# Designing a nanobody against PatD

The target is the heterocyst frequency control protein PatD from Tumidithrix elongata.

Target sequence: MTYTQPEERSMGNNQYIFLKEKLEKLKEELGQVSDRDTNSVKHLGQLHSEIQSFFQSQILDIPISSASSELEEKILSYYVELNKQLKLLGVDFTMLQVARNPTTWQQRQQQAIARLSTLISYCEALLEVRF

Starting nanobody, numbered sequentially like the target: QVQLVETGGGSVQAGDSLTLSCAASERISSLYALGWYRQVPGKEREPVAALILSDGSANYADSVEGRFTISRDNAKNTMYLRMSSLKPEDTAVYYCAALDLDDISGFFWYWGQGTQVTVSS

Computed backbone of the complex, before any changes:
Amino acid sequence: MTYTQPEERSMGNNQYIFLKEKLEKLKEELGQVSDRDTNSVKHLGQLHSEIQSFFQSQILDIPISSASSELEEKILSYYVELNKQLKLLGVDFTMLQVARNPTTWQQRQQQAIARLSTLISYCEALLEVRF
Amino acid sequence: QVQLVETGGGSVQAGDSLTLSCAASERISSLYALGWYRQVPGKEREPVAALILSDGSANYADSVEGRFTISRDNAKNTMYLRMSSLKPEDTAVYYCAALDLDDISGFFWYWGQGTQVTVSS
Repeated sequence: MTYTQPEERSMGNNQYIFLKEKLEKLKEELGQVSDRDTNSVKHLGQLHSEIQSFFQSQILDIPISSASSELEEKILSYYVELNKQLKLLGVDFTMLQVARNPTTWQQRQQQAIARLSTLISYCEALLEVRF
Repeated sequence: QVQLVETGGGSVQAGDSLTLSCAASERISSLYALGWYRQVPGKEREPVAALILSDGSANYADSVEGRFTISRDNAKNTMYLRMSSLKPEDTAVYYCAALDLDDISGFFWYWGQGTQVTVSS
């Protein structure tokens, strides 16, 4: 059985849980916004910005602690995908703010919801990764 | 890191046209998205136009639809906001913005310093 320090594993899991919970809240709120509700879209954009800042400072910038380089590489691959999808989510919110008709707005909303589901699944995968 | 510099702002009369330019320090063909925002003193910065480079789709705020056009010139490494039929309510500081998906260490949007546009009636 590979040794992994409990405190290092617990800290990583806490950060992934926190990220997952924030993404779930953002997804829930996005699903309740109607088209042309500009104040709610601005609020969602702020929540996204806070999530991205948390990910950068509390996950991406923290050295990965693991018992093996293979596990470390797997964790890093999820970080790369999370970072890419978080940036794309920011584009989604910008496009929601500038969308000019309800059909386009709804398409952008559904794309953002799908991206949030993908982000959440990456958090779940990180929680299942063994050190 | 992407550095952006806006130029082309100035004072014009209502009904005039004006084109803003944004020179980038990185090749814009490698970026994912480009955008223009504006800010009136005392109000929050608001999006005006956005362009997704992979498919060329452009979106505009309702207040500028049909009057403003976002575009780019990869050879000059520059993006543009062509503004026509300008109105006094278009008076603002205009900022260009860019997103680089390959920069995992960067910020969400890179911002320019802003350029003033003033439209007199």

All structures and outcomes here are model predictions, and none has been tested by experiment.

## 1. What does L99W/F108Y do to the starting design?

Predicted affinity falls. In the nanobody's CDR3 loop, Leu99 lies against the target's Lys87, while Phe108 touches target residues His48, Gln52, Lys87 and Gly90. Both replacements add bulk and may crowd this patch, but the variant cannot be placed reliably and neither can be blamed alone. The starting design remains the current lead.

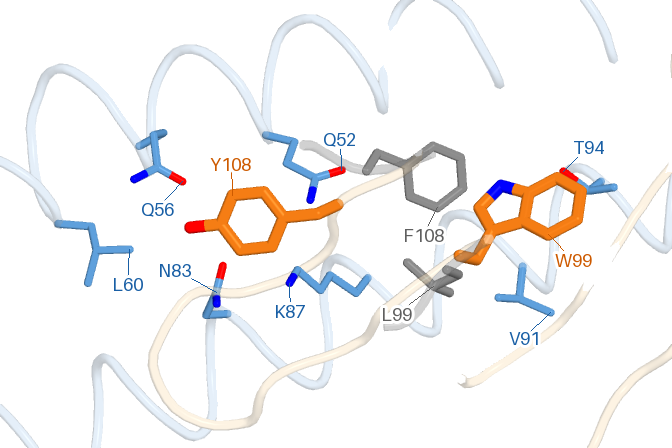
L99W/F108Y is overlaid on the earlier pose near target Gln52, Asn83, Lys87 and Val91, with old side chains gray, new ones orange and target residues blue. Throughout, dashed lines are the polar contacts of just the one model drawn; the text follows the consensus of the predictions, so the two can differ.

## 2. How does Y32R fare in CDR1?

This variant is predicted to bind more weakly and is dropped. Tyr32 rests on the target's hydrophobic Leu88 and Val91, whereas the model finds no dependable pose with arginine. A flat aromatic ring probably covers this surface better than a flexible, charged chain.

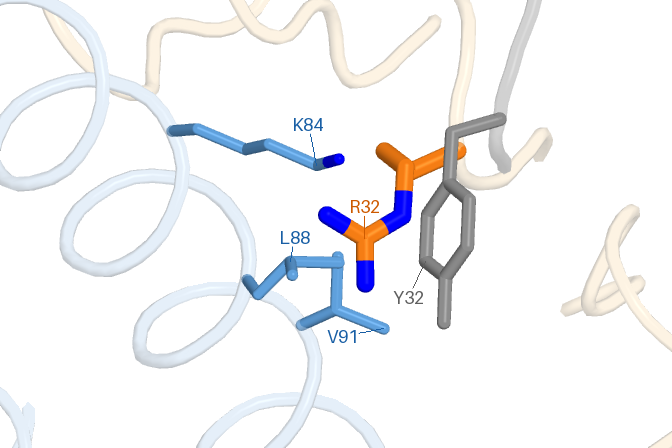
Y32R is overlaid on the earlier pose beside target Lys84, Leu88 and Val91.

## 3. What happens with G106Q in CDR3?

The calculation favors it, making it the current lead. Gly106 only grazes the target's Gln56 and Lys87, but Gln106 hydrogen-bonds to Lys87 through the backbone. The neighboring Phe107 gains a backbone hydrogen bond to target Gln52 and contact with Leu60, while Phe108 gives up target His48, Lys87 and Gly90. Replacing a flexible glycine may settle the loop into a different shape.

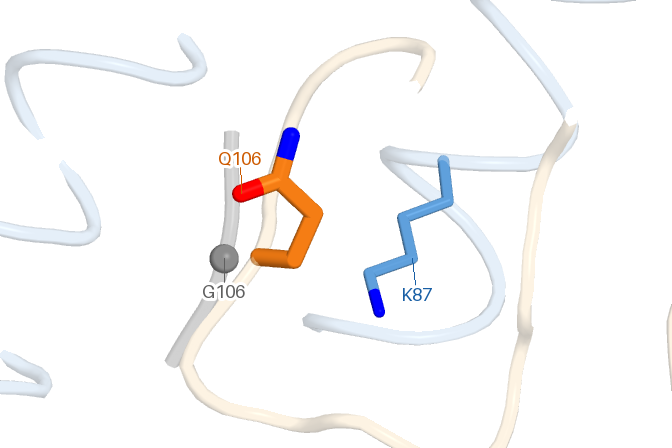
G106Q is shown with target Lys87.

## 4. What is the effect of D103S?

It is predicted to destabilize the complex severely, so Asp103 stays. This CDR3 residue makes a backbone hydrogen bond to the target's Lys87. Serine could in principle do the same, yet the variant has no trustworthy pose. The aspartate side chain may shape the loop, or its negative charge may suit the nearby target lysines.

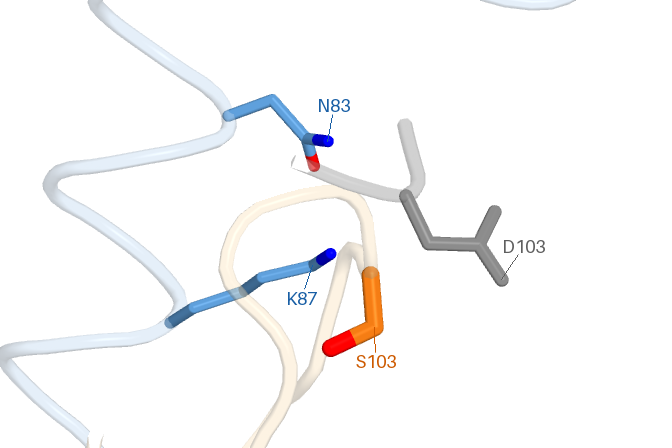
D103S is overlaid on the earlier pose near target Asn83 and Lys87.

## 5. Where does L101H/I104P take the design?

Predicted affinity rises, and both CDR3 replacements are carried forward. Leu101 touches the target's Lys84, Lys87 and Leu88, whereas His101 has no consistent partner. Ile104 reaches target Leu60, Val80 and Asn83, with a backbone hydrogen bond to the last, while Pro104 keeps only Leu60.

The pose also shifts. The nanobody's Tyr32 now meets target Lys84 and Lys87, and its Ile52 leaves target Met95. Proline may stiffen the loop in a useful shape, but the pair cannot be separated.

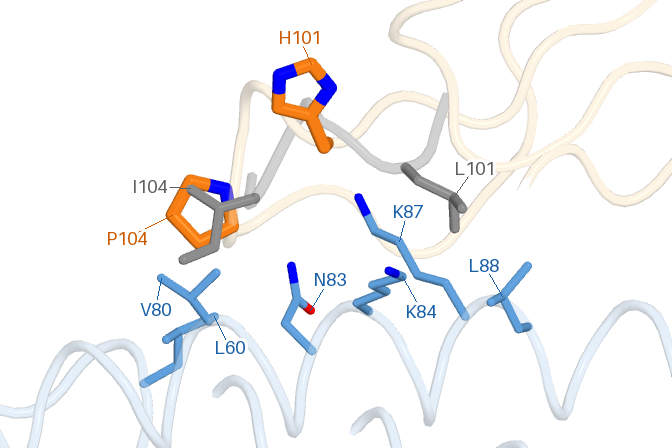
L101H/I104P is shown among target Leu60, Val80, Asn83, Lys84, Lys87 and Leu88.

## 6. What follows from F107L?

The replacement is predicted to be harmless but brings no gain, so Phe107 stays. Leucine preserves this CDR3 position's contact and backbone hydrogen bond with the target's Gln52, while losing Gln56. A smaller hydrophobic side chain seems adequate here.

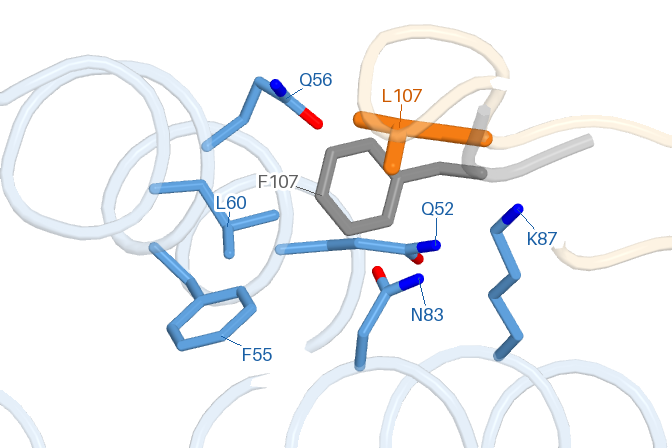
F107L is shown near target Gln52, Phe55, Gln56 and Leu60.

## 7. How does the complex respond to D102S?

This variant is predicted to bind more tightly and becomes the current lead. Neither aspartate nor serine at this CDR3 position touches the target consistently. Elsewhere, the nanobody's Asp103 loses its backbone hydrogen bond to target Lys87, and its Ile52 and Leu99 lose hydrophobic contacts. These changes do not explain the gain.

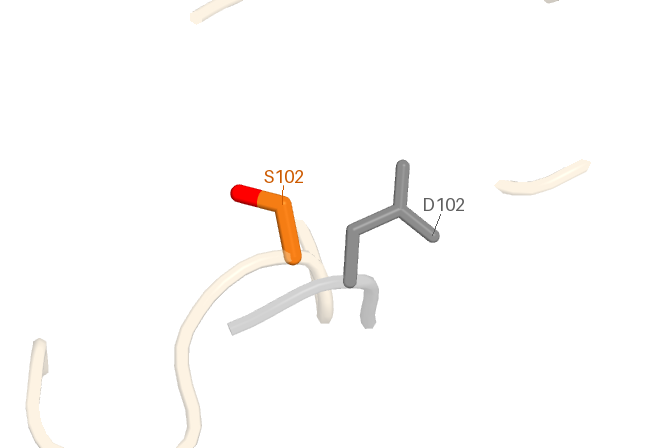
D102S is shown with no target residue close enough to draw.

## 8. What comes of Q106T?

Predicted affinity is essentially unchanged, and Gln106 is kept. In the current lead, this CDR3 glutamine only brushes the target's Lys87, and threonine makes similarly faint contact with target Ser53. Neither polar side chain appears to contribute much directly.

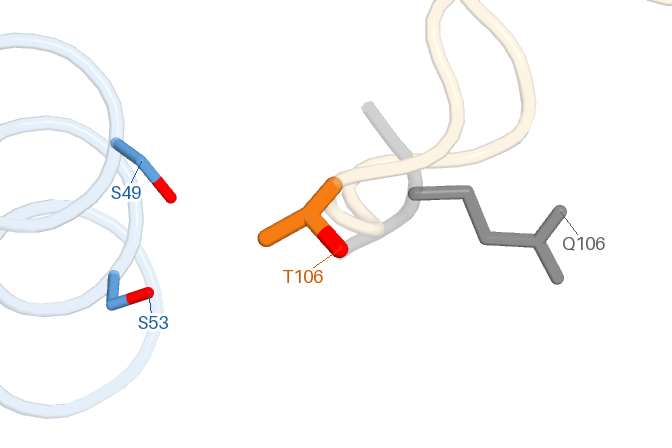
Q106T is shown near target Ser49 and Ser53, with the old binder overlaid on the new pose.

## 9. What does the calculation make of Y32M/L99I?

It strongly disfavors the pair, which is discarded. Tyr32 in CDR1 lies along the target's Lys84 and Lys87, and Leu99 in CDR3 also meets Lys87. The variant's placement is too uncertain to assign new contacts. Methionine lacks a ring to lay against the hydrocarbon stems of the lysines, and isoleucine branches closer to the backbone than leucine, so either could disturb the fit.

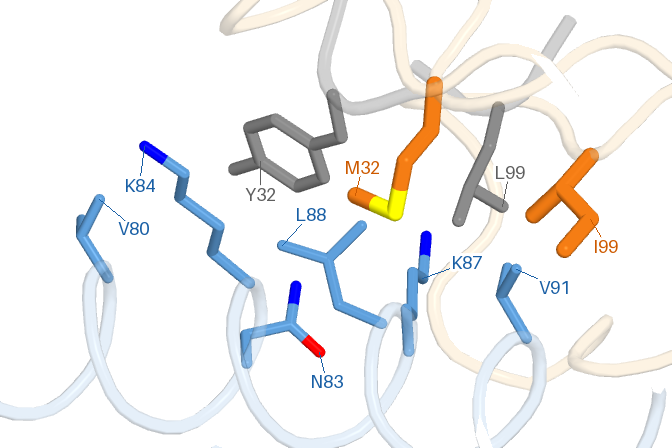
Y32M/L99I is shown near target Lys84, Lys87, Leu88 and Val91.

## 10. How does D103H fare?

Predicted affinity falls sharply, and the current lead stands. Asp103 now has only marginal contact with the target's Lys87, yet histidine leaves the model without a reliable pose. Serine and histidine differ greatly in size, so their shared result suggests a need for aspartate's charge or its influence on loop shape.

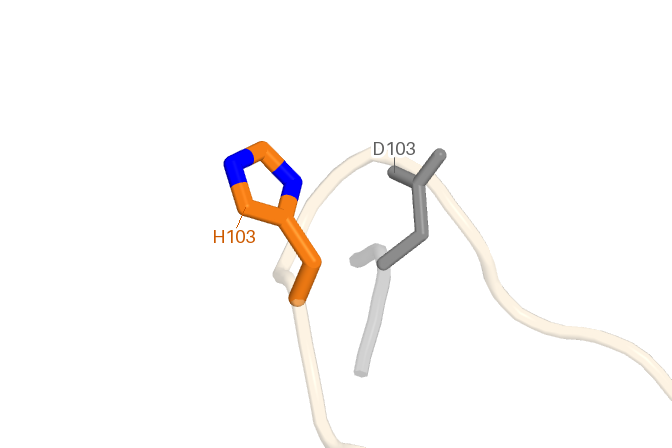
D103H is overlaid on the earlier pose, with no target residue close enough to draw.

## 11. What does N59M do in CDR2?

It is predicted to stabilize the complex and joins the current lead. Asn59 touches the target's Met95 and Arg108 and hydrogen-bonds to the arginine. Met59 gives up that bond and retains Met95. A flexible, nonpolar side chain plausibly suits the target's methionine well enough to outweigh the loss.

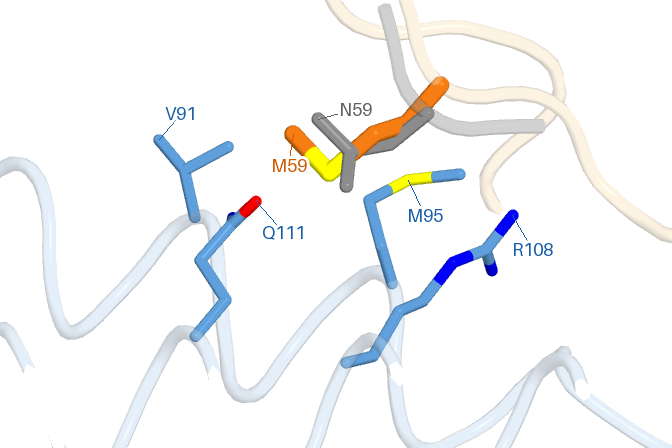
N59M is shown with target Val91, Met95, Arg108 and Gln111.

## 12. What happens with Y32D/S105Y?

The pair is predicted to be harmful and is set aside. Tyr32 leans on the target's Lys84 and Lys87, but the shorter Asp32 scarcely reaches Lys84 and Leu88, forming no salt bridge. In CDR3, Tyr105 trades serine's backbone hydrogen bond to target Gln56 for contact with Leu60. Losing the ring at 32 would fit the earlier results, though position 105 may share the blame.

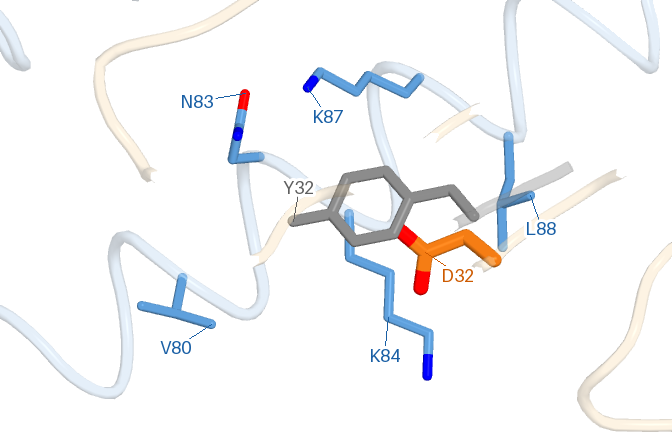
Y32D is shown near target Lys84, Lys87 and Leu88.

## 13. What is the effect of P104Q/F107Y?

Predicted binding stays about level, so neither CDR3 replacement is adopted. Pro104 touches the target's Leu60 and has a backbone hydrogen bond to Gln56, while Phe107 meets target Gln52, Ser53 and Gln56. Their more polar successors hold no lasting contacts.

Meanwhile, the nanobody's His101 gains a backbone hydrogen bond to target Asn83, and its Asp103 approaches the like-charged target Asp61. The contacts do not readily explain the even result, but this stretch of loop appears adaptable.

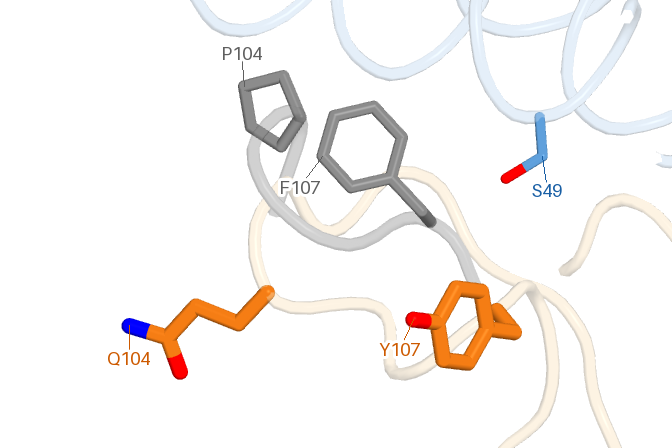
P104Q/F107Y is shown near target Ser49, with the old binder overlaid on the new pose.

## 14. How does the complex respond to M59D/L99E?

The variant is predicted to bind far more weakly and is dropped. Met59 in CDR2 sits against the target's Met95, and Leu99 in CDR3 against target Lys87. With acids at both positions, no convincing pose emerges. Burying charge at either nonpolar contact could be costly, even beside a lysine, though the two effects are not separated.

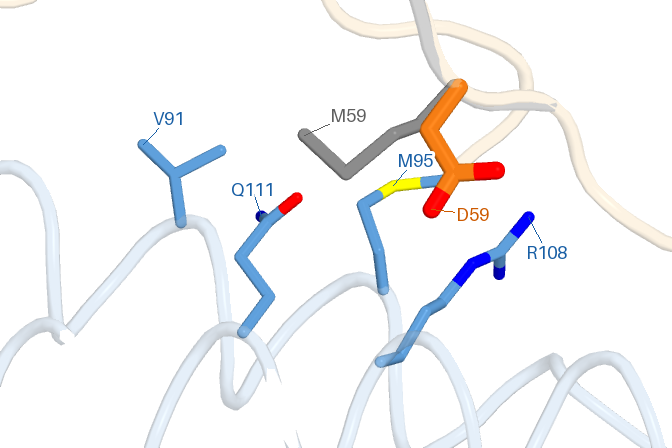
M59D is overlaid on the earlier pose near target Val91, Met95, Arg108 and Gln111.

## 15. What follows from L99V/W109D?

This CDR3 pair is predicted to be helpful and is kept. Val99 preserves leucine's contact with the target's Lys87. Trp109 lies on target Val91, whereas Asp109 forms a salt bridge with Lys87. The nanobody's Tyr32 also moves from target Lys87 to Leu88, and its His101 and Pro104 gain backbone hydrogen bonds to target Asn83 and Gln52, respectively. The salt bridge is a plausible source of the gain, but no variant isolates it.

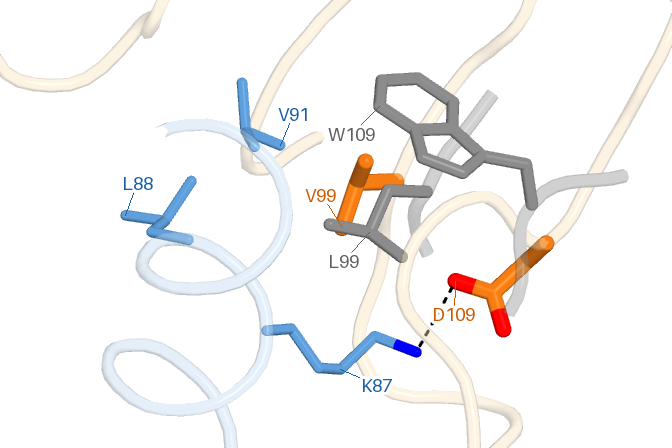
L99V/W109D is shown with target Lys87, Leu88 and Val91.

## What does PatD want from a binder?

The best design overall carries N59M/L99V/L101H/D102S/I104P/G106Q/W109D. It is predicted to bind much more tightly than the starting nanobody, with a confidently modelled interface.

Final sequence: QVQLVETGGGSVQAGDSLTLSCAASERISSLYALGWYRQVPGKEREPVAALILSDGSAMYADSVEGRFTISRDNAKNTMYLRMSSLKPEDTAVYYCAAVDHSDPSQFFDYWGQGTQVTVSS

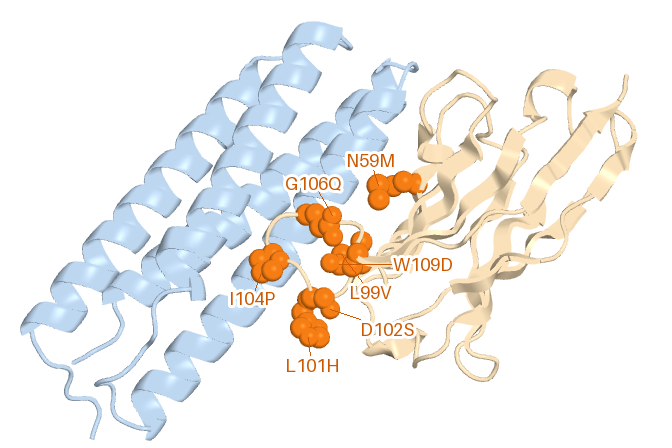
The whole final complex is shown with the target pale blue, the binder pale orange and side chains that differ from the start as orange spheres.

The predictions favor a binder that surrounds the target's helical Lys87. Nanobody Val99 and Phe107 supply nonpolar contact, Asp109 supplies the opposite charge, and Asp100, Asp103 and Gln106 make backbone hydrogen bonds to it.

They also favor covering the neighboring hydrophobic surface. The nanobody's aromatic Tyr32 meets target Lys84 and Leu88, its Phe108 meets target Val91, and its nonpolar Ala50 and Met59 meet target Met95. At the edge, framework Asp62, never varied here, hydrogen-bonds to the backbone of the target loop at Arg100 and Asn101.

Nanobody positions 104, 106 and 107 tolerate some variety, and serine is preferred to aspartate at 102. The calculations argue against replacing Asp103 or giving up the ring at 32. With less certainty, since these replacements come in pairs, they also argue against acids at 59 and 99 and extra bulk at 99 and 108.